# Editing a minibinder against ribosomal protein bS6

The starting design is a 76-residue minibinder that lays its second helix across the β-sheet of its target, small ribosomal subunit protein bS6 from Candidatus Paceibacterota.

Target sequence: MSMKLLPKNETRLYEMTSLIPASLTSEEFEKVKAEILAVLKKYKAEVKNQEDWGKQSLAYTIKKAGTRYDEARYIHWLIEMLPSAVLKIDTDLRHSVTSLIRHLIVLEEKEQPKTEEVAAEPVENEERE

Starting design: DDDDKELLEQFKEKIKEAAKKSKSFKEFKKAVLKLFLLFFSGDESYSFSLRVTPTSSKGYTVVITFPNDYIAITFQ

Structure prediction before any mutation:
Amino acid sequence: MSMKLLPKNETRLYEMTSLIPASLTSEEFEKVKAEILAVLKKYKAEVKNQEDWGKQSLAYTIKKAGTRYDEARYIHWLIEMLPSAVLKIDTDLRHSVTSLIRHLIVLEEKEQPKTEEVAAEPVENEERE
Amino acid sequence: DDDDKELLEQFKEKIKEAAKKSKSFKEFKKAVLKLFLLFFSGDESYSFSLRVTPTSSKGYTVVITFPNDYIAITFQ
């Protein structure tokens, strides 16, 4: 019998990058963040870190719901959650947080660790074109 | 359709520019995440992945997969 330190359906670290309107007041901005956090909590996701990347000019205009955005505020989130929660959170954010312009959720990827395990993990789904 | 192909090429060019400017994997990854949000709608984000694989030397390759295409950048 081997000791399992984690359950089989283990949580993983995900990175979420979110675009929030640059025009929001501080109060409106905090409300949007609270709405995002509520969705994460609903699906038992834990925020490990939150980084404000600030307001930035966009290389081209984003149009959403009749509004044009030339500038936006980027917020980066490090989230621990079950893989099964990712699609649920993505869908719920899209429907319930109307001020969220766009978001992207990906598995956290770091520069490869020390080399003794250059190909240690089975490549799960490397897609070629 | 033709506009989509042009947008993908612009995205790839911006990725290559970011690779030249970036001093670290963290800096490059940040640039890529920002570019993806700019060039693609949320409906397409499910197809996005960023993976790092080592090369046979001390370098690594970053493979960025996005709707209908990919780009690979090798760092030495």
């Amino acid at each position: 019998m081997s000791m399992k330190l984690l359950p089989k359906n283990e949580t993983r670290l995900y990175e979420m990058t979110s675009l929030i309107p640059a025009s929001l007041t501080s109060e409106e901005f905090e409300k949007v963040k609270a709405e995002i956090l509520a969705v994460l909590k609903k699906y038992k996701a834990e925020v490990k870190n939150q980084e404000d990347w600030g307001k930035q000019s966009l290389a081209y205009t984003i149009k959403k719901a009749g509004t044009r955005y030339d500038e936006a505020r980027y917020i980066h989130w490090l989230i621990e959650m079950l893989p099964s929660a990712v699609l649920k959170i993505d869908t719920d954010l899209r429907h319930s947080v109307t001020s969220l312009i766009r978001h992207l959720i990906v598995l956290e990827e770091k520069e490869q660790p020390k080399t003794e395990e250059v190909a240690a993990e089975p490549v799960e789904n490397e897609e070629r074109e | 359709d033709d506009d989509d192909k042009e947008l993908l090429e612009q995205f790839k060019e911006k990725i290559k520019e970011a690779a030249k400017k970036s001093k670290s994997f963290k800096e490059f990854k940040k640039a890529v995440l920002k570019l993806f949000l700019l060039f693609f709608s949320g409906d397409e984000s499910y197809s996005f992945s960023l993976r790092v694989t080592p090369t046979s030397s001390k370098g690594y390759t970053v493979v960025i997969t996005f709707p209908n295409d990919y780009i690979a950048i090798t760092f030495q």

At the centre, binder L37 rests among target T17, L19, Y74, R102, H103 and L104. Binder K29 forms a salt bridge with target E15, while the binder's first strand runs beside the target loop around E109. All structures and effects of edits described here come from computer prediction, and none has been measured.

## Y to R at position 46

What happens to binding if we go with Y to R at position 46?

Result: It is predicted to improve, and this design becomes the reference, the running best on which edits are made. The loop tyrosine has no stable contact, whereas arginine, in a shifted pose, lies against target L87 and forms a salt bridge with D90. That pairing probably outweighs repulsion from nearby target R94.

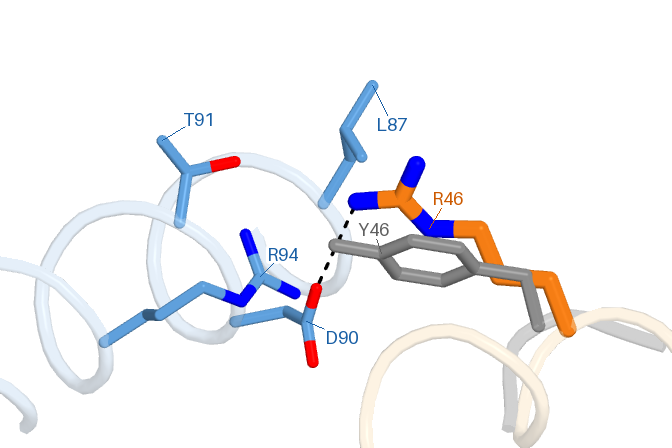
Y to R at position 46, with the old side chain gray, the new one orange, and target L87, D90, T91 and R94 blue. These views use one predicted model apiece and draw its polar contacts as dashes; the text goes by what most predictions agree on, which may be fewer bonds.

## D to L at position 43

Does D to L at position 43 push affinity up or down?

Result: Far down, in the prediction, so aspartate stays. Leucine cannot replace its salt bridge to target R94 and finds no lasting partner. The binder moves, and its L50 and V52 lose contacts with target E109, so the cost may extend beyond one charge pair.

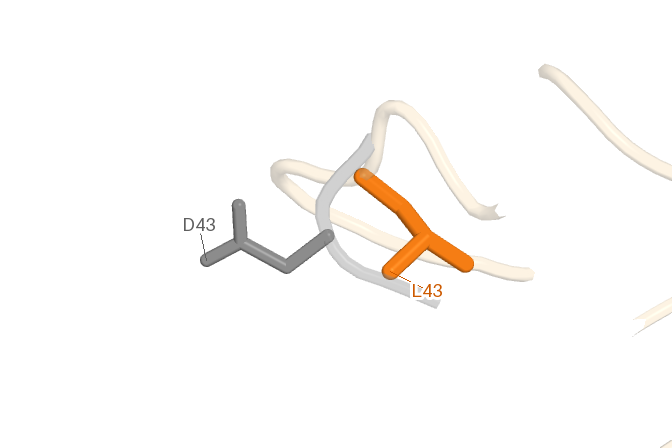
D to L at position 43, with the old binder overlaid on the new pose and no target residue close enough to draw.

## F to L at position 25 and G to N at position 59

With F to L at position 25 and G to N at position 59, does binding drop?

Result: Yes, predicted binding drops steeply, and neither edit is kept. In the reference, binder F25 lies along target E109, K110 and E111, while binder G59 has no regular partner. The edited binder cannot be placed reliably, so its contacts are unknown, and neither edit can be blamed alone.

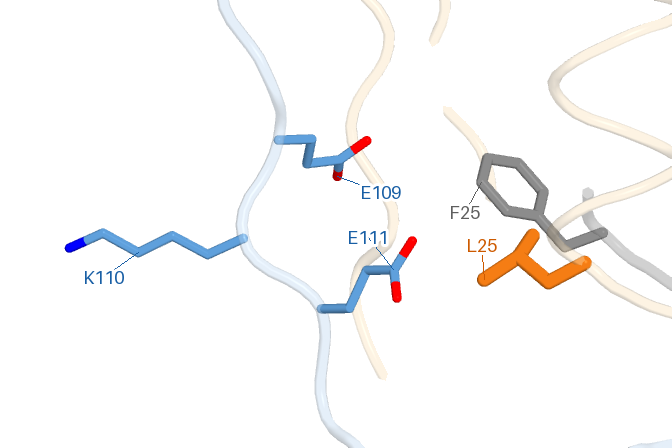
F to L at position 25, with target E109, K110 and E111.

## F to M at position 48

Does F to M at position 48 make a better, worse or equivalent binder?

Result: About equivalent, as modelled, and the reference keeps phenylalanine. The ring touches target L104 and V106, while methionine, in an altered pose, reaches only L104. A flexible hydrophobic side chain seems adequate in this loop.

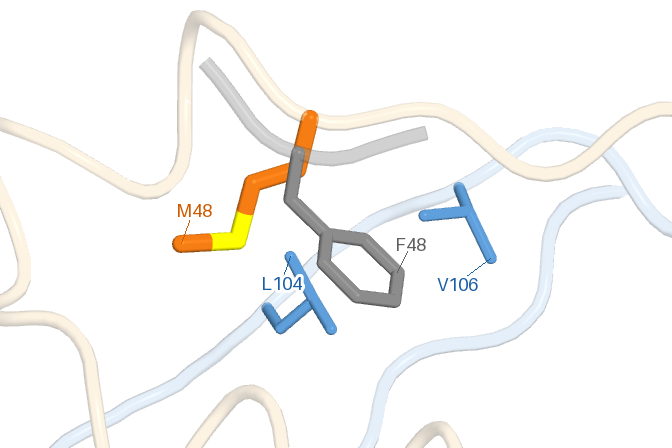
F to M at position 48, with target L104 and V106.

## L to Q at position 38

Does L to Q at position 38 hurt binding?

Result: No, it is predicted to help, and it joins the reference. Like leucine, glutamine on the second helix leans on target L58, but it adds hydrogen bonds to target Y74 and the A59 backbone, though a backbone bond to target R102 goes. This edge of the site appears to reward a side chain that both packs and satisfies polar groups.

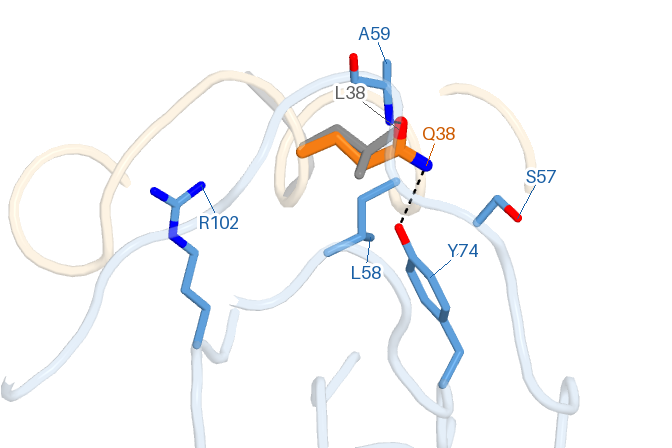
L to Q at position 38, with target S57, L58, A59, Y74 and R102.

## F to K at position 39

What happens to binding with F to K at position 39?

Result: Predicted binding weakens, so phenylalanine stays. Both side chains reach from the second helix to target Y60, but the binder shifts and its L7 and Q10 lose hold of that tyrosine, despite new contacts from binder K14 and Q38. An aromatic ring may be the better partner for it.

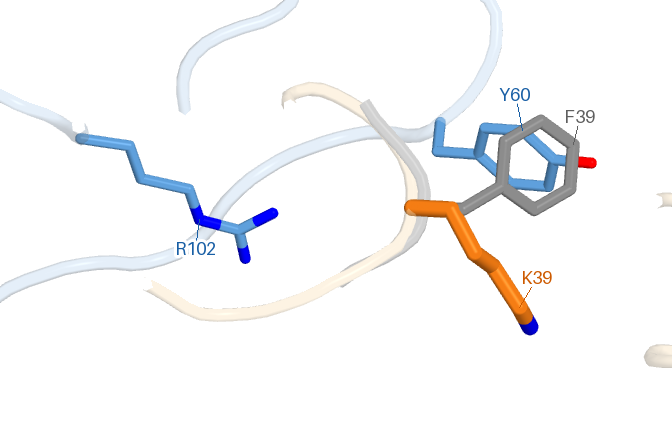
F to K at position 39, with target Y60 and R102 and the old binder overlaid on the new pose.

## L to F at position 35

Which way does L to F at position 35 move affinity?

Result: Neither way, the prediction suggests, and leucine is retained. Although position 35 lies on the binding helix, neither residue consistently touches the target, which may explain why extra bulk is tolerated.

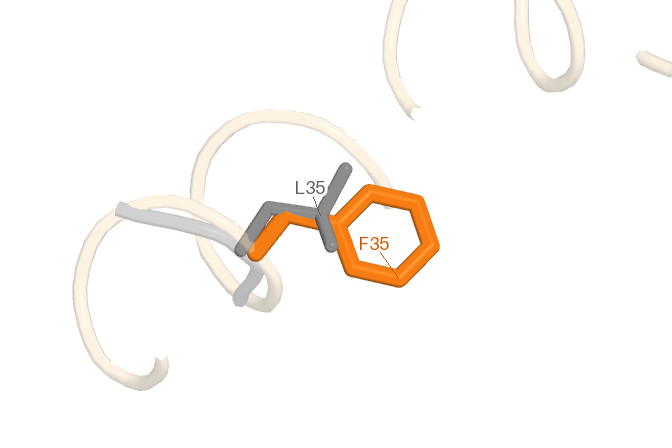
L to F at position 35, with no target residue near enough to show.

## Q to K at position 38

Judge Q to K at position 38: does binding drop?

Result: Yes, computed binding falls sharply, and glutamine remains. The pose changes, and lysine only grazes the surroundings, losing the hydrogen bonds to target A59 and Y74. Its positive charge may also sit poorly near target R102.

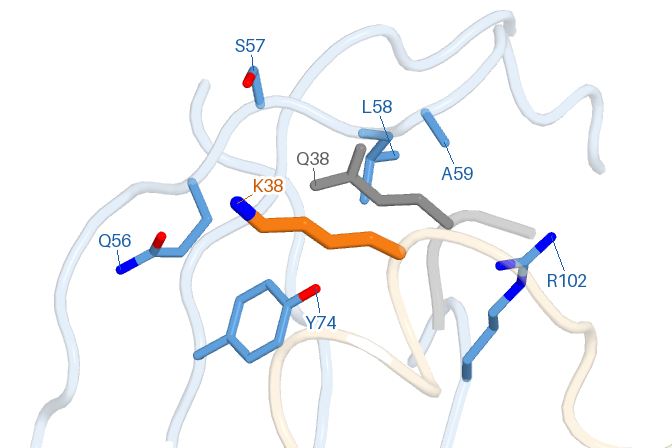
Q to K at position 38, with target Q56, S57, L58, A59, Y74 and R102.

## T to I at position 53

Evaluate T to I at position 53: better, worse or equivalent?

Result: Roughly equivalent in predicted binding, so the reference stands. Neither residue at this first-strand position engages the target steadily. The binder settles differently and gains contacts toward the target's tail, without evident benefit.

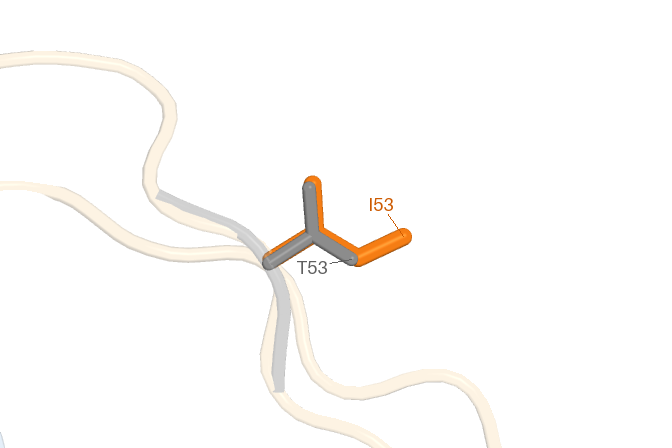
T to I at position 53, with the old binder overlaid on the new pose and no target residue within drawing range.

## L to M at position 37 and F to L at position 39

Do L to M at position 37 and F to L at position 39 together hurt binding?

Result: Yes, modelled binding suffers, and both are set aside. In a shifted pose, methionine keeps the central leucine's partners and adds target Y74, while binder L39 still meets target Y60. These contacts do not explain the decline, and the two edits' effects cannot be separated.

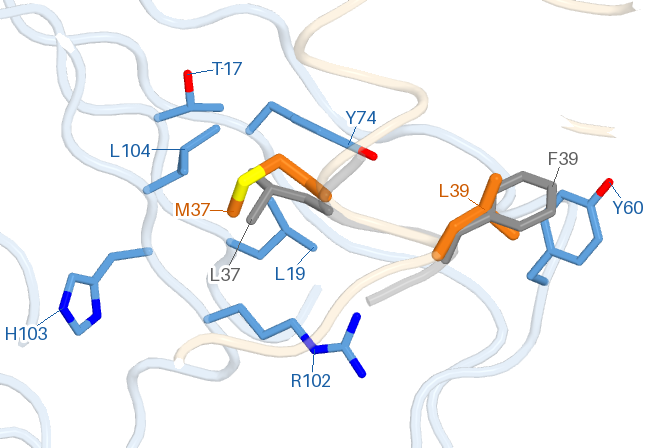
L to M at position 37 and F to L at position 39, with target T17, L19, Y60, Y74, R102, H103 and L104.

## F to L at position 36 and L to V at position 37

What happens if we combine F to L at position 36 with L to V at position 37?

Result: Predicted binding improves, and both edits enter the reference. Binder L36 still touches target L104, while V37 keeps the central packing, adds target Y74 and loses a backbone bond to target R102. As the binder shifts, its L33 reaches target W53 and its Q38 backbone bonds to target Y60 and R102, though its D43 loses the salt bridge. Smaller side chains may seat the helix better, but the credit belongs to the pair.

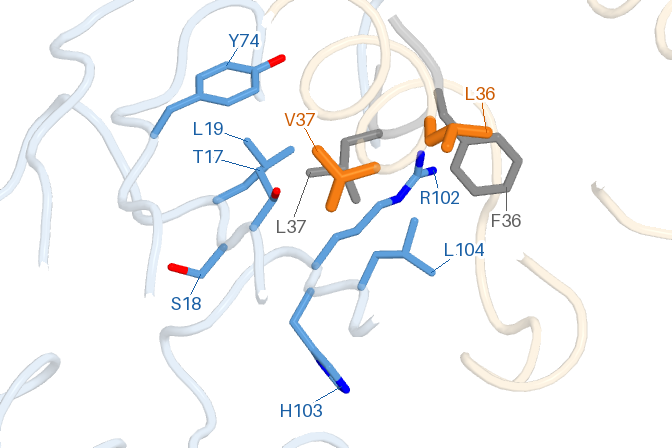
F to L at position 36 and L to V at position 37, with target T17, S18, L19, Y74, R102, H103 and L104.

## S to N at position 56 and I to W at position 71

Do S to N at position 56 and I to W at position 71 send affinity up or down?

Result: Down by a wide margin, as computed, so neither is adopted. The loop asparagine brushes target K114, where serine had no partner, and the third-strand tryptophan loses isoleucine's faint touch on target E127. The pose moves, and binder D43 and S45 lose hydrogen bonds to the target. That may matter, but which edit causes it is unclear.

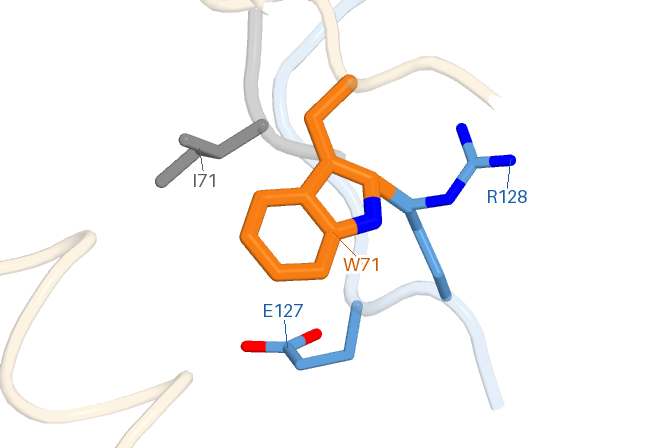
I to W at position 71, with target E127 and R128.

## V to I at position 52

Does binding drop with V to I at position 52?

Result: Yes, the predicted drop is large, and valine stays. Valine sits against target E109 and P113 and makes a backbone hydrogen bond to E109. Isoleucine keeps only the E109 packing, and binder L50 loses that same partner. One extra carbon seems enough to displace the first strand.

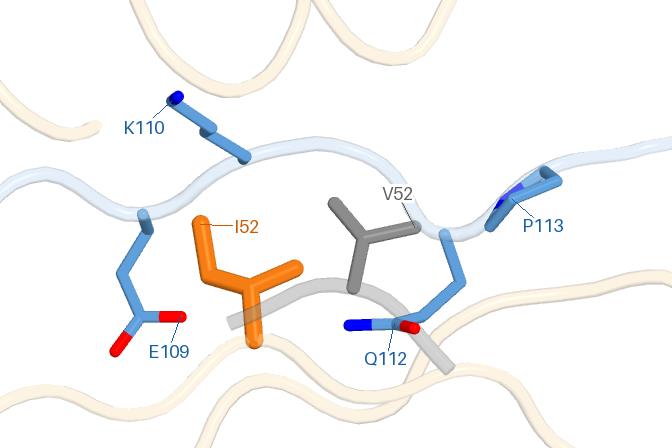
V to I at position 52, with target E109, K110, Q112 and P113.

## L to G at position 50

Is the binder better, worse or equivalent with L to G at position 50?

Result: Much worse, by prediction, so leucine is kept. Leucine rests on target E109, which glycine scarcely reaches, and in the altered pose binder D43 and S45 lose bonds to target R94 and D90. Besides removing packing, glycine probably loosens the strand.

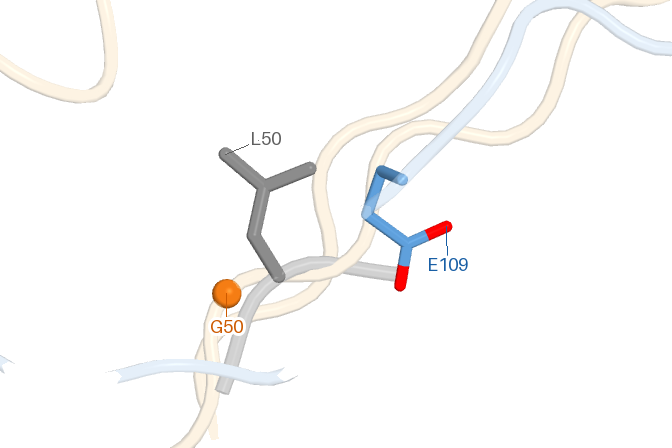
L to G at position 50, with target E109.

## V to I at position 37

Would V to I at position 37 hurt binding?

Result: Yes, binding is expected to suffer, and valine remains. Isoleucine touches the same target residues and even restores a backbone bond to target R102, while binder P54 loses target P113. The contacts offer no clear explanation, though valine's smaller size may fit better alongside binder L36.

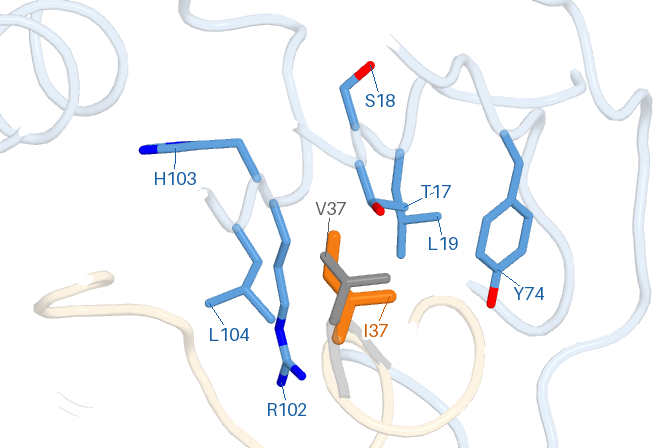
V to I at position 37, with target T17, S18, L19, Y74, R102, H103 and L104.

## G to E at position 59

What happens to binding with G to E at position 59?

Result: It gets much weaker in the model, so glycine stays. Neither residue has a stable target contact, yet the binder moves and its D43 and S45 lose hydrogen bonds to the target. The cause is probably indirect: this loop may need a backbone shape that glycine adopts easily.

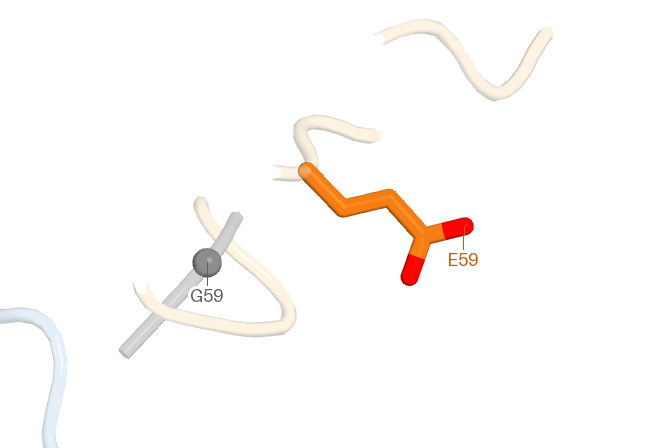
G to E at position 59, with the old binder overlaid on the new pose and no target residue close enough to appear.

## What this target wants from a binder

The best design carries Y to R at position 46, L to Q at position 38, F to L at position 36 and L to V at position 37. It is predicted to bind far better than the start, with a confidently modelled interface.

Final design: DDDDKELLEQFKEKIKEAAKKSKSFKEFKKAVLKLLVQFFSGDESRSFSLRVTPTSSKGYTVVITFPNDYIAITFQ

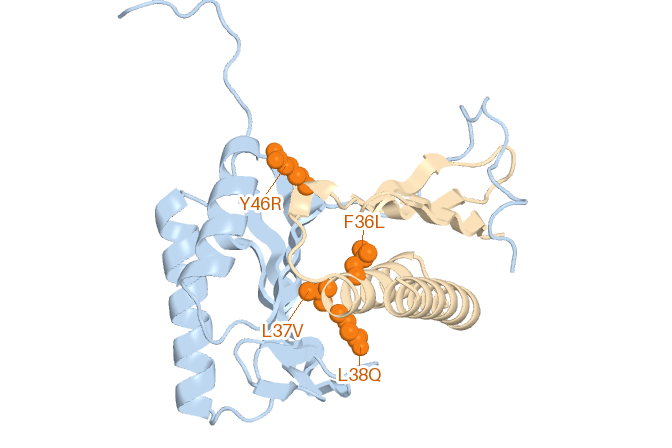
The final complex, with the target pale blue, the binder pale orange and side chains that differ from the start as orange spheres.

The predictions favor a binder helix with compact hydrophobic residues against the target's sheet: L36 paired with V37, where isoleucine does worse. Position 38 does best with neutral glutamine, which bonds to target A59 and Y74, and position 39 with phenylalanine against target Y60. Lysine is disfavored at both.

Along the target loop around E109, they favor keeping binder L50 and V52, since stripping the first or enlarging the second is costly. Arginine is preferred to tyrosine at binder position 46 and aspartate to leucine at 43, although neither salt bridge persists in the final complex.

Binder positions 35, 48 and 53 tolerate the hydrophobic replacements tried. Lack of contact does not make a position safe to change, however: both designs that replace binder G59 are predicted to bind far worse.